Predicted effects of sequence edits on an antibody Fv against a toxin from an uncultured Thermomicrobiales bacterium

The target is a toxin from an uncultured Thermomicrobiales bacterium, and the binder is an antibody Fv. H: marks the heavy chain and L: the light chain, each numbered sequentially from its first residue.

Target sequence: MPVRNRRLILLPEAGRDVQAALHFTRERWGARQRSKYRSLLYDAMRGLIAYPELGPARDDLFPGCRSLPTGQHTVYYRITDAEIVVVRVLHRHQDAGELIRP

Starting design: VH: EVQLVESGPALVKPTQTLTLTCSFSGFSVNGGIIRISWIRQPPGKALEWLALINLDDKKDYITYSSSLKTRLTISKDTSKSQVVLTMTNMDPVDTATYYCARLVFNTRRLALFLDLWGRGTLVTVSS VL: QPVLTQPPSASGTPGQRVTISCSGSSSNFGRLAISWYQQVPGTAPKLLIYGNSNRASGVPDRFSGSKSATSASLAISGLQSEDEADYYCAAVDSSKGLYTVFGGGTKLTVL

Backbone model:
């Protein structure tokens, strides 16, 4: 198996998802909790570089999709030779099948 | 208090099917990835990994040892806080202590490891 | 599938430093995060070290771990009689469903 040093890439929609989650956290629980939750989300996403297959396969959403539950959200991503591509970061109560478009 | 407890028969006859239960308590299955592995250890021998299952309800994540894949089935019943391992066609060489253990991911250290082990249950396969 | 190799035995006298090695193939081993487990005879394994060098809660600081591209080591300084046990290295490989690979184990005798 070739050794790979992939980059973490958030698509624009995923970046907006994270900012919305962090805004909500700050509004409800303040800046300290926002900072903690940001670290939780980003640390988990960086872990996918070391463990690309950490999340279960979700080919039902699109070919190559995987999901990683993190806190109150789920990180939806795919793997390429050079990248871990985060497609969306959706709240656990949101419908991924409705919100994720290939 | 966080615990894992294995249960099952102490004696199984050759060709029979072994069913083991891992009962877990003291930790939440909500909001993250929690996985249970089964590991066995024949008397005086090394640890051998058997299978893994996630406890999250959205999508199953199941992996089996490649050498034992055709004989193993793992399932969960989160309402009972249990994971069940079934192993078919038992043979005397399958005599071992069977453990369940919790696999956790430390996001800051980027590591997966077995942080909590049950005390194990000895299964003897003999006529 | 990666193989983790440990010496079958090690020994030392009380107060000394003992090192237990764990080696694997260089192409895959360098990316693995190694954990170490202590198994006192008749008991279940107990986590000592995770992520190559991080001590689990309650583990004395005389236990330490290190890792290179081809080898990992568990070091026990100030050896005590209760350290007599079997020691296993392990890693989780994410390439095929997060399976765990164990080393063959090292029996440590305190002389």
């Amino acid at each position: 198996m070739p050794v790979r040093n992939r980059r973490l890439i958030l698509l624009p929609e995923a970046g907006r998802d994270v900012q919305a989650a962090l805004h909500f956290t700050r509004e409800r629980w303040g800046a300290r909790q926002r900072s903690k939750y940001r670290s939780l989300l980003y640390d988990a996403m960086r872990g996918l570089i070391a463990y690309p297959e950490l999340g279960p396969a979700r080919d039902d959403l699109f070919p190559g999709c995987r999901s990683l539950p993190t806190g109150q959200h789920t990180v939806y991503y795919r793997i390429t030779d050079a990248e871990i591509v985060v497609v969306r970061v959706l709240h656990r109560h949101q419908d991924a099948g409705e919100l994720i478009r290939p | 208090e966080v615990q894992l407890v294995e249960s099952g028969p102490a004696l199984v006859k050759p060709t029979q099917t072994l069913t083991l239960t891992c009962s877990f308590s003291g930790f939440s299955v909500n909001g993250g990835i929690i996985r249970i592995s089964w590991i066995r250890q024949p008397p005086g021998k090394a640890l051998e990994w058997l299978a893994l299952i996630n406890l999250d309800d959205k999508k199953d994540y199941i992996t089996y040892s490649s050498s034992l894949k055709t004989r193993l089935t793992i399932s969960k019943d989160t309402s009972k806080s249990q994971v069940v391992l079934t192993m078919t066609n038992m043979d005397p060489v399958d005599t071992a202590t069977y453990y369940c253990a919790r696999l956790v991911f430390n996001t800051r250290r980027l590591a997966l490891f077995l942080d909590l082990w049950g005390r194990g249950t000895l299964v003897t396969v003999s006529s | 599938q990666p193989v983790l190799t440990q010496p079958p035995s090690a020994s030392g006298t009380p107060g000394q430093r003992v090192t237990i090695s764990c080696s694997g193939s260089s192409s895959n081993f360098g990316r693995l995060a190694i954990s170490w487990y202590q198994q006192v005879p008749g008991t279940a394994p107990k986590l000592l070290i995770y992520g190559n060098s991080n001590r689990a809660s309650g583990v004395p600081d005389r236990f330490s771990g290190s890792k290179s591209a081809t080898s990992a080591s568990l070091a026990i300084s100030g050896l005590q009689s209760e350290d007599e046990a079997d020691y296993y290295c392990a890693a989780v490989d994410s390439s095929k469903g997060l399976y765990t690979v164990f080393g063959g184990g090292t029996k440590l005798t305190v002389l």

All structures and binding effects reported here are computed predictions; none come from measurements.

Step 1 applies two edits to the starting design, which is the first reference: H:F105V in CDR-H3 and L:S95H in CDR-L3. H:F105 packs against the target's G47, Y51 and L54, while L:S95 rests on the target's M1. Predicted affinity decreases sharply, and the reference stands. The model settles on no reliable pose for the variant, so its new contacts cannot be read. One likely factor is that valine is smaller than phenylalanine and has no ring to cover the same apolar surface, though the histidine edit may contribute.

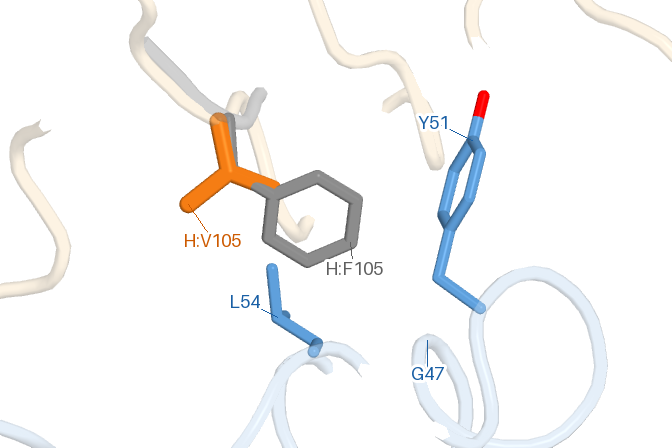
Close-up of H:F105V with target residues G47, Y51 and L54; the old side chain is gray, the new one orange and the target blue. Only one of the repeated predictions is pictured each time, with dashes for its possible hydrogen bonds; only those that persist from model to model count as bonds in the text.

Step 2 combines H:I33Y in CDR-H1, H:L112K in CDR-H3 and L:S95Y in CDR-L3. In the reference, H:I33 packs on the target's L54 and L68, H:L112 on its Y51 and L54, and L:S95 on its M1. With all three edits in place, predicted affinity decreases sharply; none is kept. Again no trustworthy pose emerges. The lysine probably costs something, since it brings a charge to a spot where leucine meets mostly apolar side chains, but the three effects cannot be separated.

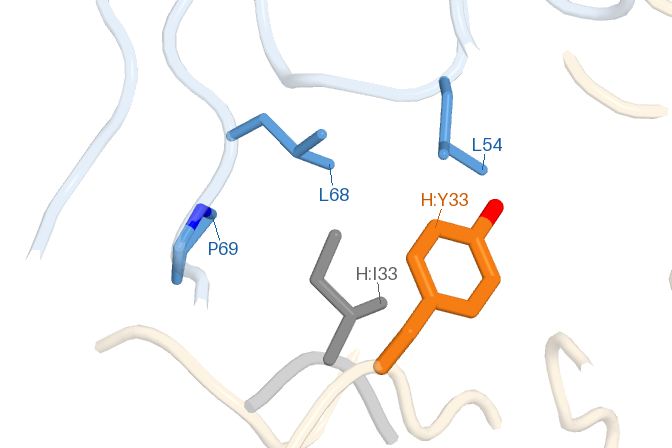
Close-up of H:I33Y, laid onto the earlier design's pose, with target residues L54, L68 and P69.

Step 3 tests H:D56Y in CDR-H2, H:F105L in CDR-H3 and L:L98V in CDR-L3. H:D56 only grazes the target's P69. H:F105 fills the contact with G47, Y51 and L54, and L:L98 packs on that same L54 from the light-chain side. Predicted affinity falls by a large margin, leaving the reference unchanged, and the variant's pose is too uncertain to interpret. Leucine keeps the apolar character at H:105 but loses the aromatic ring, and valine at L:98 is shorter than leucine; either change could weaken packing around L54.

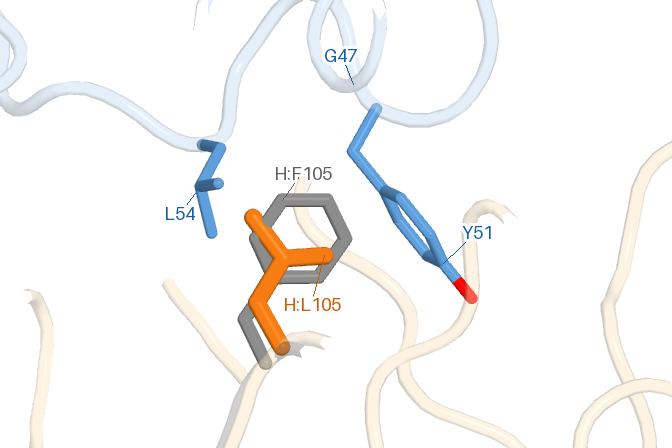
Close-up of H:F105L with target residues G47, Y51 and L54.

Step 4 pairs H:R108K in CDR-H3 with L:S27L in CDR-L1. H:R108 makes only slight contact with the target's D43, and L:S27 has no lasting contact with the target. Predicted affinity increases, and both edits enter the reference. The listed contacts hardly move: H:K108 still meets D43 only lightly, and L:L27 remains without a steady partner. Lysine preserves the positive charge near the acidic D43, but the contacts do not explain the gain.

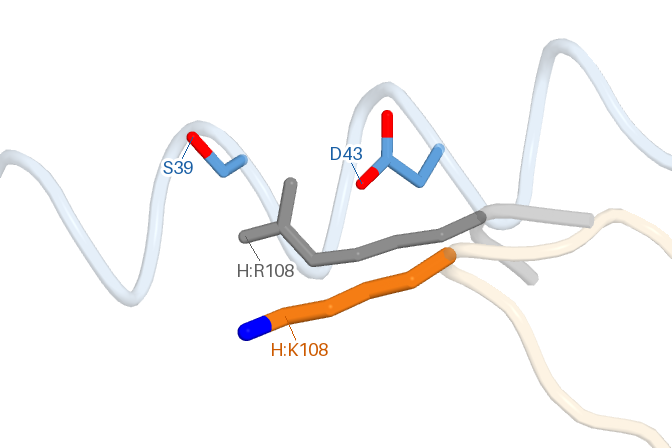
Close-up of H:R108K with target residues S39 and D43.

Step 5 brings H:L110F and H:L112I in CDR-H3 together with L:G30N in CDR-L1. H:L110 lightly touches the target's D43, R46, G47 and Y51. H:L112 packs on Y51 and L54 and also forms a hydrogen bond to Y51 through its own backbone. L:G30 has no steady contact. Predicted affinity decreases sharply, so the reference is retained. H:F110 now packs on R46 and G47 and makes a backbone hydrogen bond to Y51, whereas H:I112 keeps its packing but not its backbone bond. L:N30 gains nothing steady. Because most contacts survive, they do not account for so large a loss.

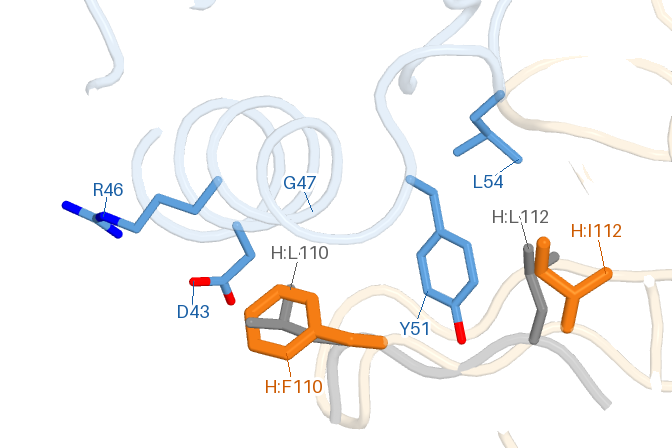
Close-up of H:L110F and H:L112I with target residues D43, R46, G47, Y51 and L54.

Step 6 introduces H:R35Y in CDR-H1, L:A33E in CDR-L1 and L:N54Y in CDR-L2. H:R35 reaches the backbone of the target's L54 with a side-chain hydrogen bond, L:A33 brushes Y51, and L:N54 lacks a steady target contact. Predicted affinity increases, and all three edits carry forward. H:Y35 keeps the hydrogen bond and adds packing on the L54 side chain, while L:E33 gains a hydrogen bond to Y51. L:Y54 still has no lasting contact. The gain plausibly reflects tyrosine's ability to offer both an apolar ring and a polar group, but the glutamate may share in it.

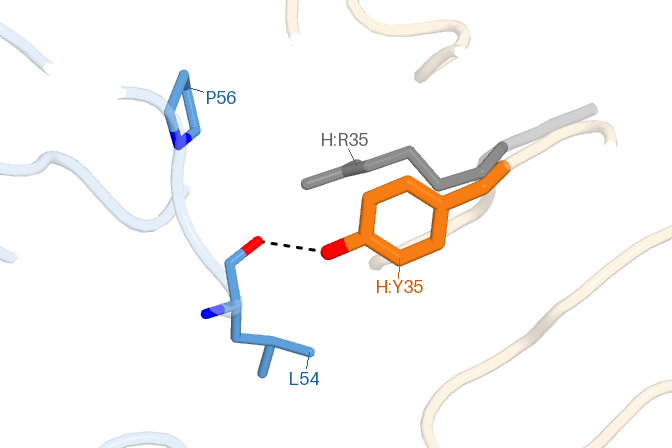
Close-up of H:R35Y with target residues L54 and P56.

Step 7 makes H:I33F in CDR-H1, H:K59T in CDR-H2 and L:L27R in CDR-L1. H:I33 sits on the target's L54 and L68. H:K59 packs on P56 and R58, although its positive charge lies close to that of R58, and L:L27 lightly touches M1. Predicted affinity drops steeply; the reference remains as before. H:F33 packs on A44, L68 and T70, H:T59 keeps P56 but loses R58, and L:R27 makes slight contact with M1 and P2. The shorter threonine may give up useful packing, yet this does not clearly explain the size of the drop.

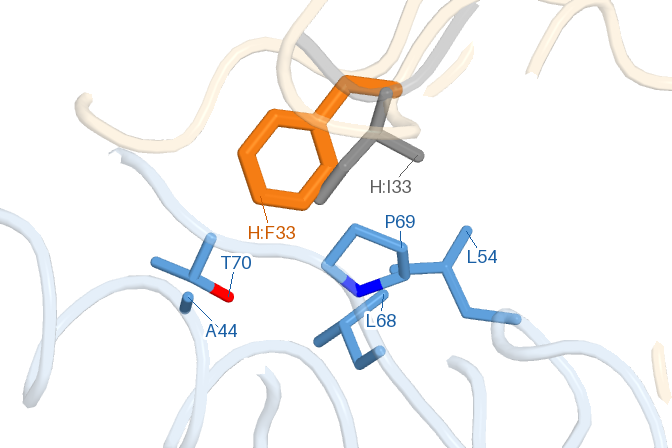
Close-up of H:I33F with target residues A44, L54, L68, P69 and T70.

Step 8 changes H:Y35Q in CDR-H1 and H:L112T in CDR-H3. H:Y35 bonds to the backbone of the target's L54 and packs on its side chain; H:L112 packs on Y51 and L54. Predicted affinity decreases sharply, and neither edit is adopted. The variant yields no dependable pose. Both replacements are more polar or smaller than the residues they displace, which probably suits the apolar L54 less well, but their separate costs are unknown.

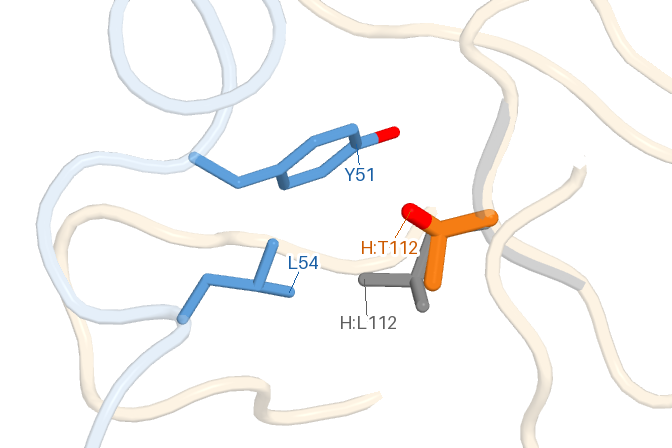
Close-up of H:L112T, laid onto the earlier design's pose, with target residues Y51 and L54.

Step 9 joins H:D60H in CDR-H2 to H:L110W in CDR-H3. H:D60 has only a passing contact with the target's P56, while H:L110 packs on D43 and R46. The outcome is a large decrease in predicted affinity, and the reference does not change. No pose is predicted with confidence. Tryptophan is much bulkier than leucine and may not fit at H:110, although the histidine edit could also matter.

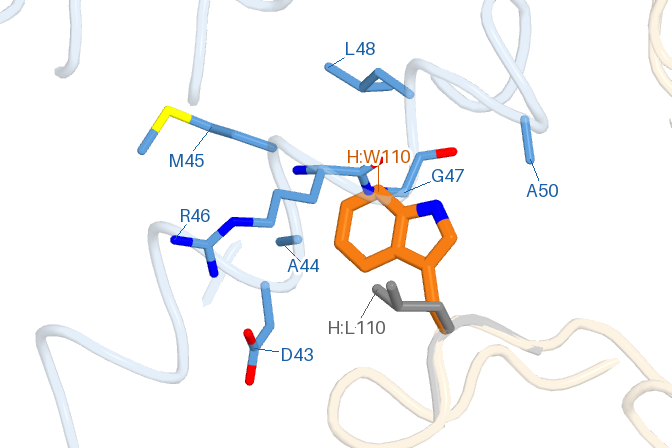
Close-up of H:L110W, laid onto the earlier design's pose, with target residues D43, A44, M45, R46, G47, L48 and A50.

Step 10 carries H:L112V in CDR-H3, L:E33W in CDR-L1 and L:L98Y in CDR-L3. H:L112 packs on the target's Y51 and L54, L:E33 hydrogen-bonds to Y51, and L:L98 packs on L54. Predicted affinity again decreases sharply; the reference is kept. With the pose unresolved, no replacement contacts can be named. Tryptophan cannot reproduce glutamate's negative charge, so the bond to Y51 is probably lost, but the other two edits alter packing at the same time.

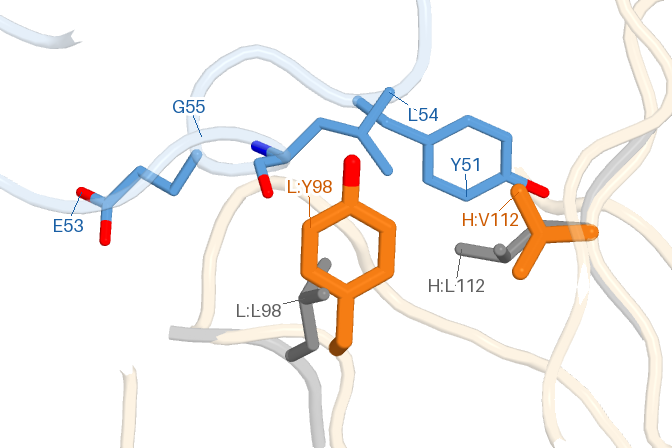
Close-up of L:L98Y and H:L112V, laid onto the earlier design's pose, with target residues Y51, E53, L54 and G55.

Step 11 sets H:T107H in CDR-H3 beside L:N28W in CDR-L1. H:T107 packs on the target's A44, and L:N28 makes a slight contact with V3. Predicted affinity decreases, though less severely than in the preceding step, and the edits are dropped. H:H107 shifts its packing to L40, and L:W28 has no steady partner. The larger side chains seem to exchange existing contacts rather than add to them.

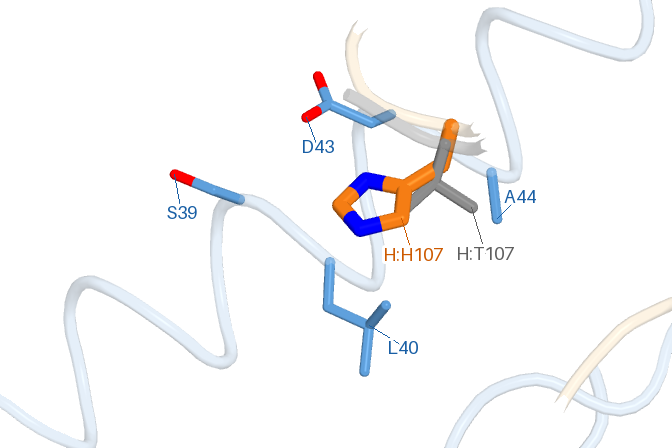
Close-up of H:T107H with target residues S39, L40, D43 and A44.

Step 12 tries H:K108R in CDR-H3, L:L27M in CDR-L1 and L:G97S in CDR-L3. H:K108 lightly touches the target's D43, L:L27 lightly touches M1, and L:G97 forms a hydrogen bond to E53 through its backbone. Predicted affinity decreases, and the reference holds. H:R108 still only skims D43, L:M27 has no steady contact, and L:S97 merely brushes E53. The nearby L:S94 also loses its hydrogen bond to the backbone of E53. Losing both bonds at E53 is a plausible cause, perhaps because serine is bulkier than glycine.

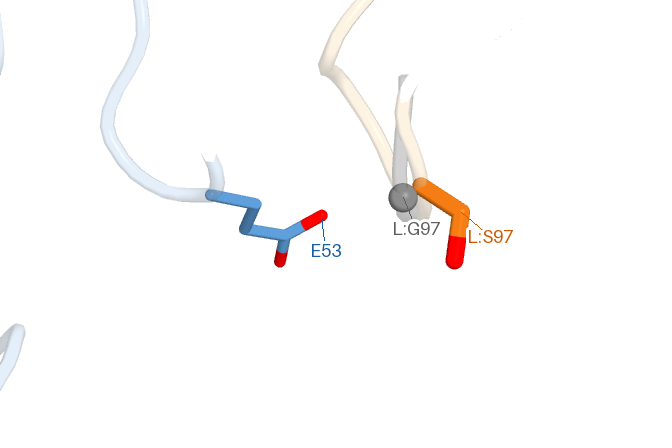
Close-up of L:G97S with target residue E53.

Step 13 puts H:I33F in CDR-H1 together with H:K58D in CDR-H2 and H:L110N in CDR-H3. H:I33 packs on the target's L54 and L68, H:K58 hydrogen-bonds to the backbone of R92, and H:L110 packs on D43 and R46. Predicted affinity increases, and all three edits join the reference. H:F33 spreads over A44, L54, L68 and T70. H:D58 gives up the bond to R92 for light contacts with R58, S67 and T74, and H:N110 only grazes G47 and Y51. Elsewhere, H:D56 now packs on P69, and H:Y61 on E53 and L54. The broader apolar contact of phenylalanine is a likely contributor, but the edits are not isolated.

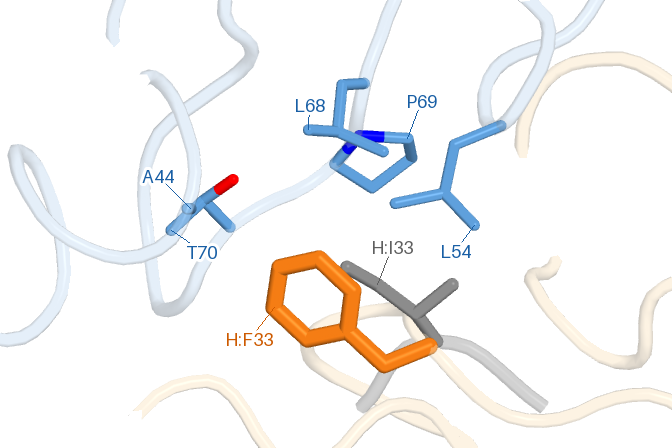
Close-up of H:I33F with target residues A44, L54, L68, P69 and T70.

Step 14 consists of H:Y35S in CDR-H1 with L:S94Y and L:G97A in CDR-L3. H:Y35 both bonds to the backbone of the target's L54 and packs on it. L:S94 packs on Y51 and bonds to the backbone of E53, which L:G97 also meets through a backbone hydrogen bond. Predicted affinity decreases sharply, so the reference stays put. The pose is not reliable enough to show what replaces these contacts. Serine is too small to supply tyrosine's packing on L54, a probable part of the loss.

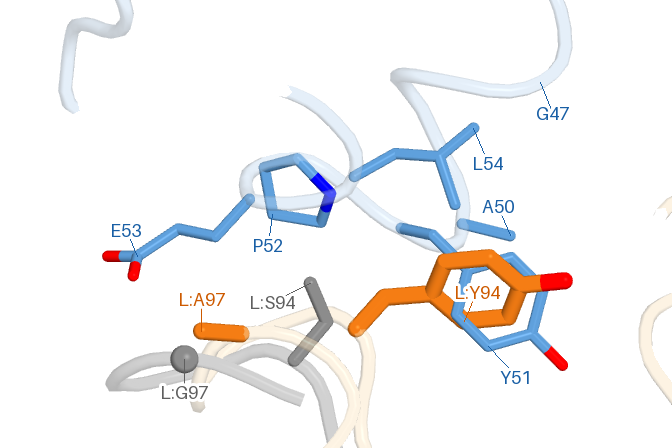
Close-up of L:S94Y and L:G97A, laid onto the earlier design's pose, with target residues G47, A50, Y51, P52, E53 and L54.

Step 15 edits three CDR-H1 residues: H:G31N, H:G32F and H:F33S. H:G31 shares a backbone-to-backbone hydrogen bond with the target's G71, H:G32 lightly touches P69, and H:F33 packs on A44, L54, L68 and T70. Predicted affinity decreases, and the edits are not kept. H:N31 has only slight contacts with P69, T70, G71, Q72 and R92, H:F32 has none that last, and H:S33 just skims L54, L68 and P69. A new salt bridge between H:D58 and the target's R58 does not offset the change. Replacing phenylalanine with small, polar serine likely removes valuable apolar packing.

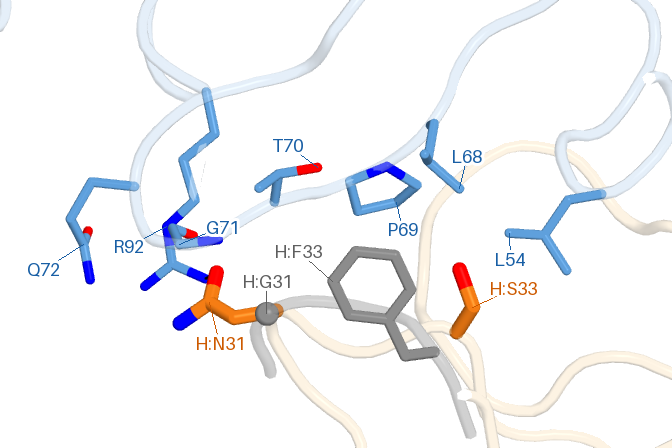
Close-up of H:F33S and H:G31N with target residues L54, L68, P69, T70, G71, Q72 and R92.

The best design overall is the one from step 13, with a predicted affinity far above that of the starting design.

Final design: VH: EVQLVESGPALVKPTQTLTLTCSFSGFSVNGGFIYISWIRQPPGKALEWLALINLDDDKDYITYSSSLKTRLTISKDTSKSQVVLTMTNMDPVDTATYYCARLVFNTKRNALFLDLWGRGTLVTVSS VL: QPVLTQPPSASGTPGQRVTISCSGSSLNFGRLEISWYQQVPGTAPKLLIYGNSYRASGVPDRFSGSKSATSASLAISGLQSEDEADYYCAAVDSSKGLYTVFGGGTKLTVL

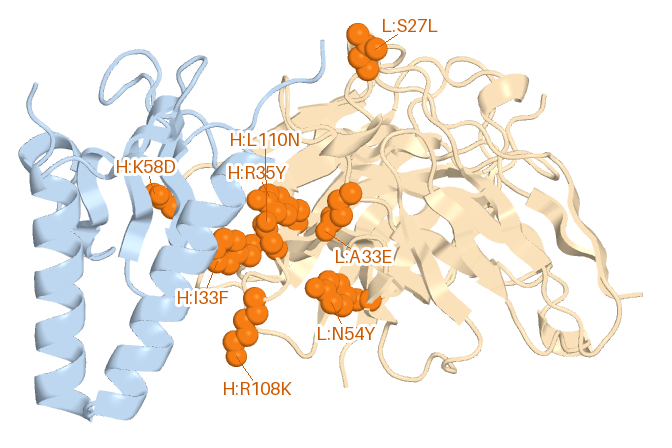
The whole final complex, with the target pale blue, the binder pale orange and the side chains that differ from the start shown as orange spheres.

The predictions favor a binder that surrounds the target's L54 and Y51 with apolar side chains. H:F105, H:L112 and L:L98 carry much of this contact, and every replacement tried at these positions accompanies a large loss, although always alongside other edits. H:Y35 adds both packing and a hydrogen bond at L54; glutamine and serine there coincide with sharp decreases. At H:33, phenylalanine covers A44, L54, L68 and T70 in the best design, but it also appears in a losing combination, so its benefit depends on context or on its companions.

Around this apolar center, the predictions favor small or polar residues that keep specific hydrogen bonds: H:G31 to G71, H:Y61 and L:S94 to the backbone of E53, L:G97 to E53, and L:E33 to Y51. Near the target's R58, H:D58 offers a suitable negative charge, while H:K59 still packs usefully despite its like charge. At H:110, asparagine is accepted in the best design, whereas phenylalanine and tryptophan occur only in losing combinations. The main things to avoid are polar or shortened side chains facing L54, bulk at H:110, and substitutions at the CDR-L3 glycine that meets E53. Since nearly all of these edits are tested in groups, each lesson remains a tentative guide rather than an isolated effect.